Scientist: The target is the SH2 domain of the tyrosine kinase FES/FPS, and the site is a stretch of beta sheet with a neighbouring helix and loops.

The target sequence is: GSSGSSGEVQKPLHEQLWYHGAIPRAEVAELLVHSGDFLVRESQGKQEYVLSVLWDGLPRHFIIQSLDNLYRLEGEGFPSIPLLIDHLLSTQQPLTKKSGVVLHRAVPSGPSSG

The starting binder is an antibody Fv: VH: EVQLQQSGAELVRAGSSVKMSCKASGYTFIEYDMNWVKQRPGQGLEWIGYIEPFNGNTKYNEKFKGKTTLTVDKSSSTAYMQLRSLTSEDSAVYFCARLFSESNDDTNSYWGQGTTLTVSS VL: DISMTQGTSSLSARLGDRVTISCRASQDIDNVLNWYQQKPDGTVSLLIYYSSKLASGVPSRFSGSGSGTDYSLTISTLEQEDIATYFCQQDLSITGTFGGGTKLEIK

Numbering runs sequentially along each chain, without an antibody scheme. How is each design judged?

Colleague: Against the incumbent, the best design so far. Structures and outcomes alike come from computation, and none is measured in an assay.

Scientist: Does VH Asp105Thr with VH Asp106Gly gain or lose affinity?

Colleague: It loses a great deal of predicted affinity. In CDR-H3, Asp105 forms salt bridges with target Arg25 and Arg41, and Asp106 with target Lys46. The variant has no reliable modelled placement. Losing acids beside a basic patch is a plausible cause, though the replacements can't be judged separately.

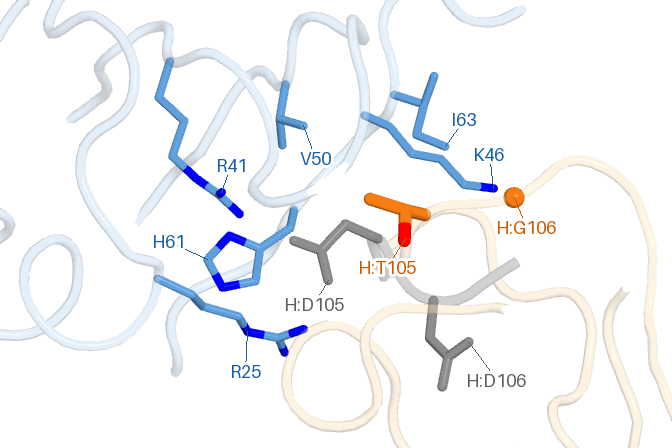
VH Asp105Thr and Asp106Gly are shown with old side chains in gray, new ones in orange, and target residues, including Arg25, Arg41 and Lys46, in blue. Dashes in these pictures mark polar contacts in a single prediction; the description keeps to bonds found in a majority of the models.

Scientist: What does VH Glu102Tyr do to complex formation?

Colleague: It is predicted to be strongly disfavoured. Glu102, also in CDR-H3, lies against target Phe62, Thr96 and Lys98 and hydrogen-bonds to Thr96. A bulky ring may not fit this arrangement, but the new complex is too uncertain to tell.

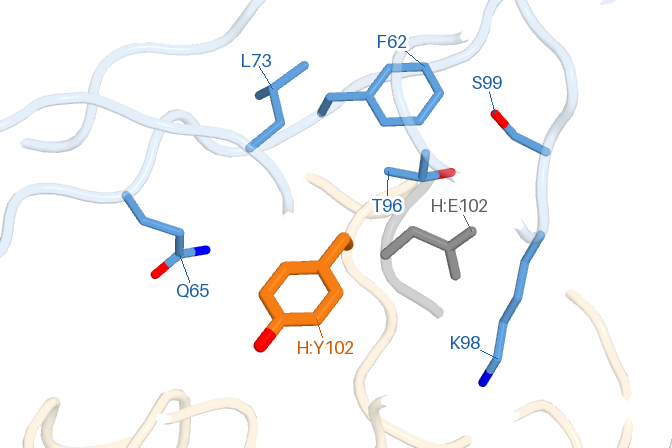
VH Glu102Tyr is shown with target Phe62, Thr96 and Lys98.

Scientist: Do VH Tyr32Trp and VH Ser103Asn strengthen or weaken the complex?

Colleague: They weaken it, in the prediction. In CDR-H1, tryptophan still rests on target Arg25 but lacks tyrosine's hydrogen bond to it. Asn103 keeps contact with target Phe62, yet VH positions 103 and 105 lose their backbone bonds to target His61. New contacts elsewhere, with target Ile63 and Glu48, apparently don't compensate.

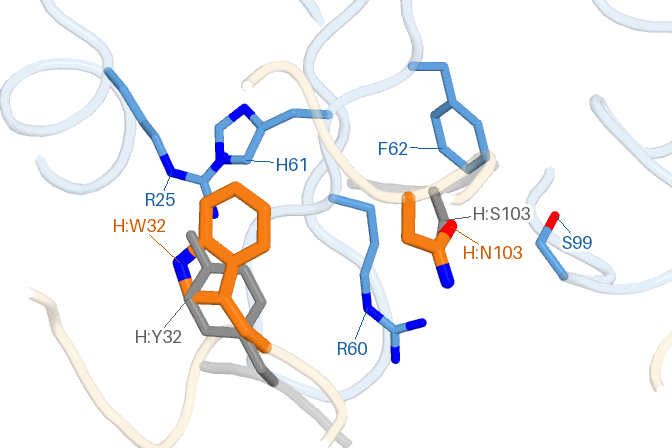
VH Tyr32Trp and Ser103Asn are shown with target Arg25, His61 and Phe62.

Scientist: Is binding better after VH Glu102Phe with VH Asp105Tyr?

Colleague: No, it's predicted to be far worse. Aromatic rings replace the acids that engage target Thr96, Arg25 and Arg41, and no dependable binding geometry emerges. Lost charge or added bulk could be responsible.

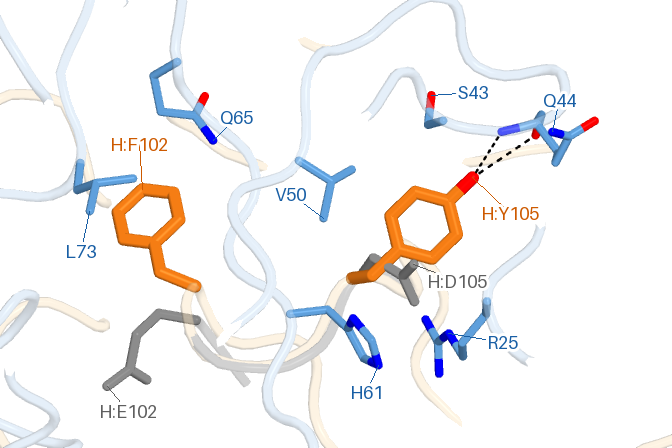
VH Glu102Phe and Asp105Tyr are shown with target Arg25, Val50, His61 and Leu73.

Scientist: Does VH Glu102Trp with VL Lys53His gain or lose affinity?

Colleague: Computed affinity falls sharply, so the starting design remains the incumbent. Lys53, in CDR-L2, only grazes target Gln65 and Ser66. The variant can't be placed with confidence, like the others with a ring at VH 102, although histidine's share is unknown.

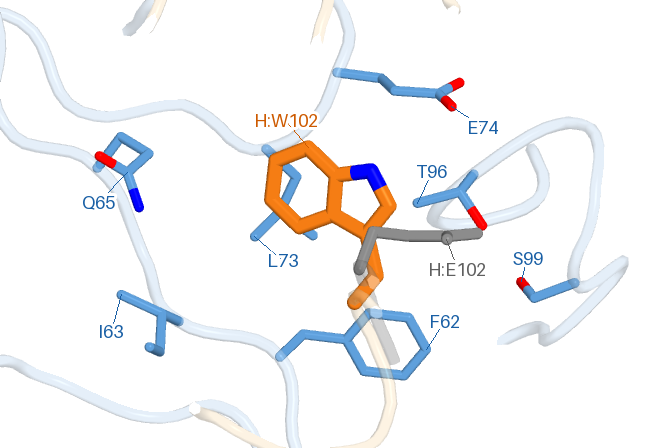
VH Glu102Trp is shown with target Phe62, Leu73, Glu74 and Thr96.

Scientist: How do VH Ser103Glu and VH Asn104Thr affect complex formation?

Colleague: It is predicted to be favoured, and this becomes the incumbent. Glu103 gives up serine's backbone bond to target His61, stays against Phe62 and forms a salt bridge with Arg60. Thr104 loses asparagine's hydrogen bond to target Arg25, keeps the backbone bond to His61, and adds packing and a backbone bond with Ile63.

The binder also shifts: VH Asp33 and VH Tyr50 now engage target Lys98, while VH Glu102 loses that contact and its bond to target Thr96. Charge pairing and strand pairing may both help, but neither replacement earns the credit alone.

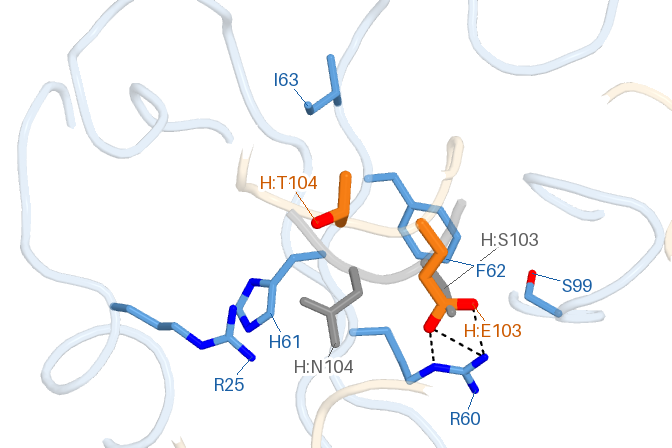
VH Ser103Glu and Asn104Thr are shown with target Arg60, His61, Phe62 and Ile63.

Scientist: Does VH Glu102Arg strengthen or weaken that complex?

Colleague: It strengthens the modelled complex and is carried forward. After the shift, Glu102 sits near target Glu74, acid beside acid. Arginine keeps the backbone bond to target Ile63, makes a salt bridge with Glu74 and hydrogen-bonds to the backbone of Leu73. Turning repulsion into attraction probably explains the gain.

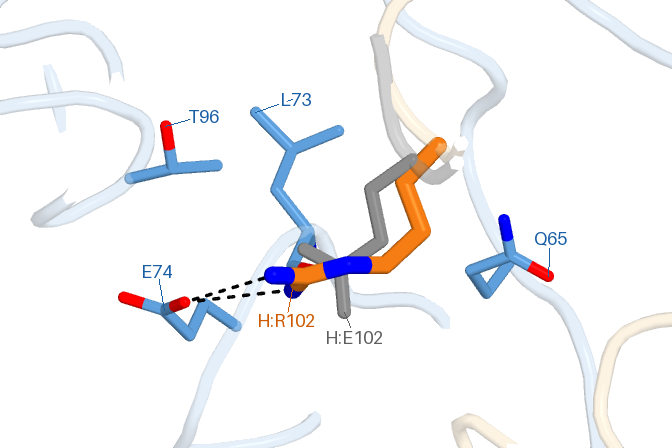
VH Glu102Arg is shown with target Leu73 and Glu74.

Scientist: Is binding better after VH Arg102Pro, or not?

Colleague: It's predicted to be worse, so arginine stays. Proline preserves the backbone bond to target Ile63 but loses the links to Leu73 and Glu74. That suggests arginine contributes more than the mere removal of an acid.

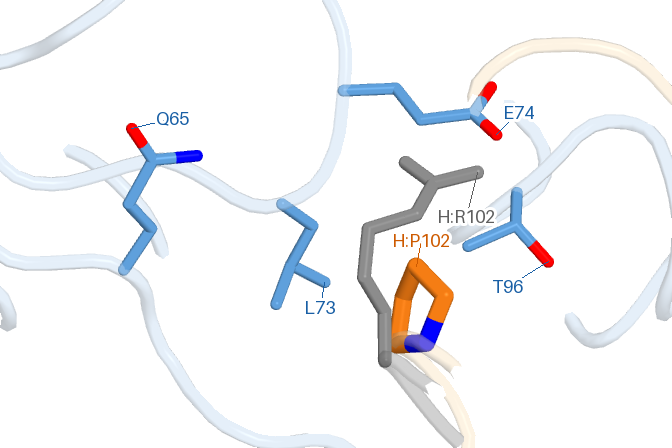
VH Arg102Pro is shown with target Leu73 and Glu74.

Scientist: Does VH Phe54Gln with VH Asp105Glu gain or lose affinity?

Colleague: It loses predicted affinity. In CDR-H2, Gln54 still touches target Leu58 and adds a bond to the backbone of Asp56. Glu105 retains the salt bridges to target Arg25 and Arg41. However, VH Tyr32, Tyr50 and Phe100 lose their packing against target Arg25, Lys98 and Ile63, respectively. Those losses may outweigh the new contacts, and either replacement could cause them.

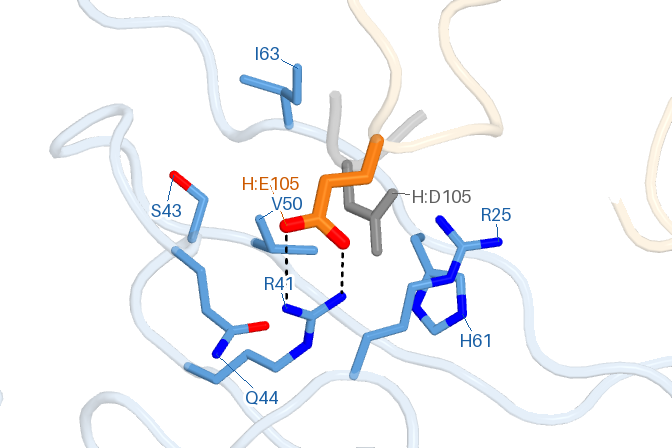
VH Asp105Glu is shown with target Arg25, Arg41, Val50 and His61.

Scientist: What happens to complex formation with VL Leu54Tyr and VL Ser56Tyr?

Colleague: It is predicted to be essentially unaffected, and neither is kept. In CDR-L2, position 54 has a backbone hydrogen bond with target Gln47 whichever side chain it carries. Position 56 skims target Gln47, and as tyrosine Gly45 too. The rings seem to find little to hold at this edge.

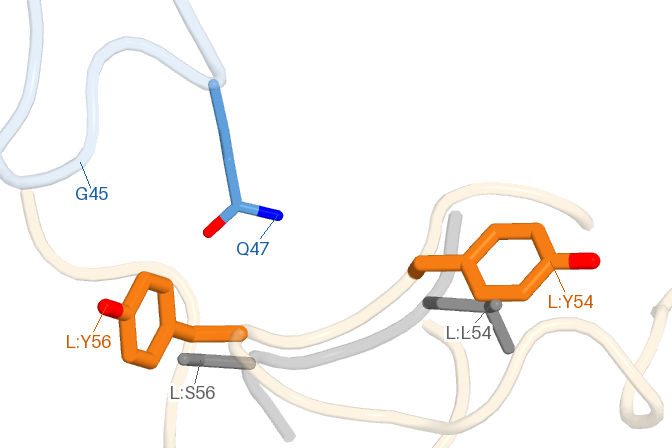
VL Leu54Tyr and Ser56Tyr are shown with target Gly45 and Gln47.

Scientist: Does VH Thr104Ser strengthen or weaken the complex?

Colleague: Neither, by the prediction, so the incumbent stands. Serine lacks threonine's methyl group and trades packing on target Ile63 for a backbone bond to it, which the incumbent lacks. The bond to target His61 persists, and VH Glu103 gains contacts with target Thr96 and Lys98. These changes appear to balance.

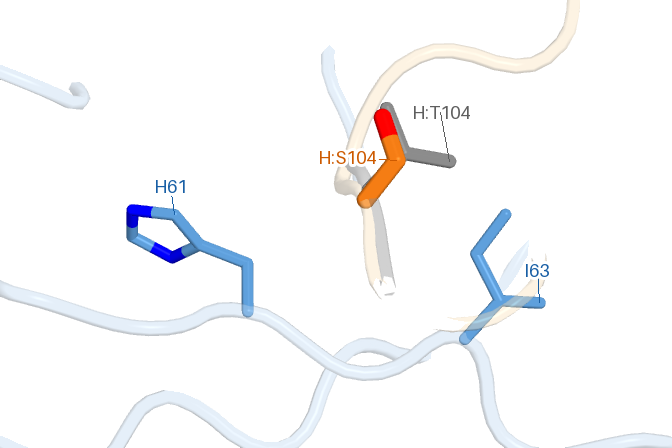
VH Thr104Ser is shown with target His61 and Ile63.

Scientist: Is binding better when VH Thr104Ser comes with VL Gly96Ser?

Colleague: Better, yes, as computed, and both enter the incumbent. The contact changes match those of Thr104Ser alone, and VL 96, in CDR-L3, has no lasting target contact as either residue. The comparison points to Gly96Ser, by itself or in combination, but the contacts don't explain why.

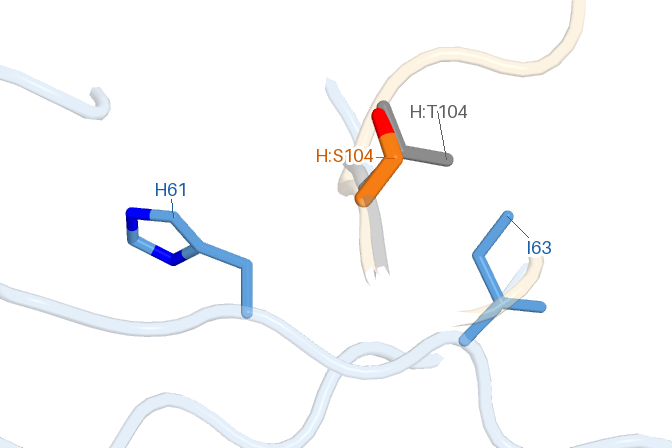
VH Thr104Ser, from this paired design, is shown with target His61 and Ile63.

Scientist: Does VH Glu52Asp with VL Tyr50Glu gain or lose affinity?

Colleague: It is expected to lose affinity. VH 52, in CDR-H2, goes from brushing target Lys98 to brushing Arg60, while VL 50, in CDR-L2, stays against target Gln65. The losses lie elsewhere: VH Arg102's salt bridge to target Glu74 and VL Ile94's packing on target Lys98. The effect may therefore be indirect, from either replacement.

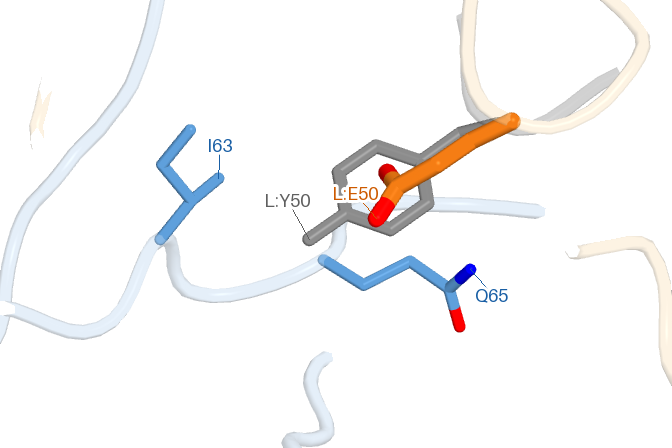
VL Tyr50Glu is shown with target Ile63 and Gln65.

Scientist: How does VL Ile29Val affect complex formation?

Colleague: It is predicted to leave it about the same, and isn't kept. This CDR-L1 position makes no consistent contact with the target before or after shortening.

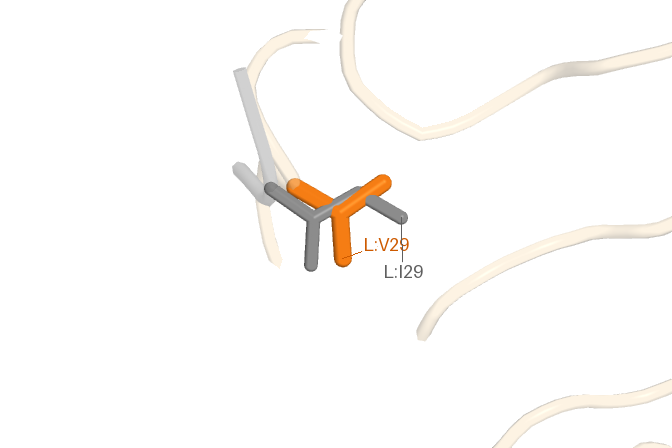
VL Ile29Val is shown, with no target residue near enough to draw.

Scientist: Do VH Phe54Trp and VL Tyr50Phe strengthen or weaken the complex?

Colleague: They do neither in the model, so the incumbent holds. Trp54 keeps target Leu58 and reaches Asp56, while Phe50 keeps target Gln65 and reaches Ile63. VL Lys53 loses a hydrogen bond to the backbone of target Ser66. Together these aromatic swaps seem tolerated, without net benefit.

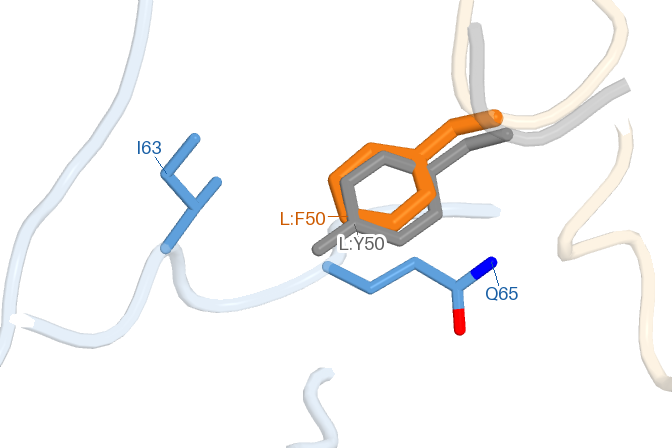
VL Tyr50Phe is shown with target Ile63 and Gln65.

Scientist: Is binding better after VL Ile94Ala, or not?

Colleague: Not better; predicted binding is about unchanged, and isoleucine stays. Alanine removes this CDR-L3 residue's packing on target Lys98, while VL Leu54 gains a backbone bond with target Gln47. The lost contact appears dispensable or offset.

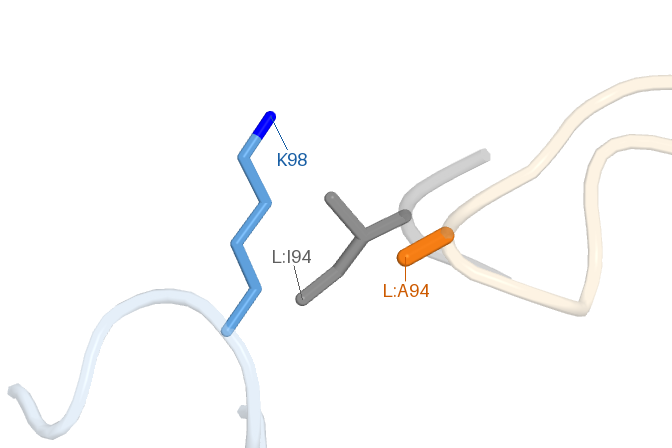
VL Ile94Ala is shown with target Lys98.

Scientist: Which design is best overall?

Colleague: The one carrying VH Glu102Arg, Ser103Glu and Asn104Ser, plus VL Gly96Ser. It is predicted to bind far better than the start, with a confidently modelled interface.

Its sequence is: VH: EVQLQQSGAELVRAGSSVKMSCKASGYTFIEYDMNWVKQRPGQGLEWIGYIEPFNGNTKYNEKFKGKTTLTVDKSSSTAYMQLRSLTSEDSAVYFCARLFSRESDDTNSYWGQGTTLTVSS VL: DISMTQGTSSLSARLGDRVTISCRASQDIDNVLNWYQQKPDGTVSLLIYYSSKLASGVPSRFSGSGSGTDYSLTISTLEQEDIATYFCQQDLSITSTFGGGTKLEIK

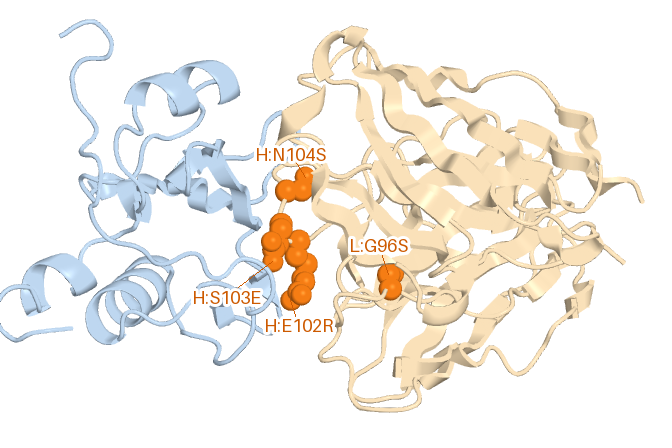
The final complex is shown with the target pale blue, the binder pale orange and side chains that differ from the start as orange spheres.

Scientist: So what does this target want from a binder?

Colleague: The predictions favour a CDR-H3 that pairs its backbone with the target strand at His61 and Ile63 and matches the surrounding charges. That means arginine at VH 102 for target Glu74, glutamate at VH 103 for target Arg60, a small serine or threonine at VH 104, and aspartate at VH 105 for target Arg25 and Arg41.

Around that loop, VH Glu31 and Tyr32 hold target Arg25, and VH Asp33 and Tyr50 hold target Lys98. Aromatics at VH 54 and VL 50 cover target Leu58 and Gln65. Serine at VL 96 is favoured alongside VH Ser104, despite making no steady contact.

The predictions argue against proline at VH 102, against aromatics there at least in the starting arrangement, and against designs that replace VH Asp105, though it never changes alone. Extra bulk at the rim brings no computed gain.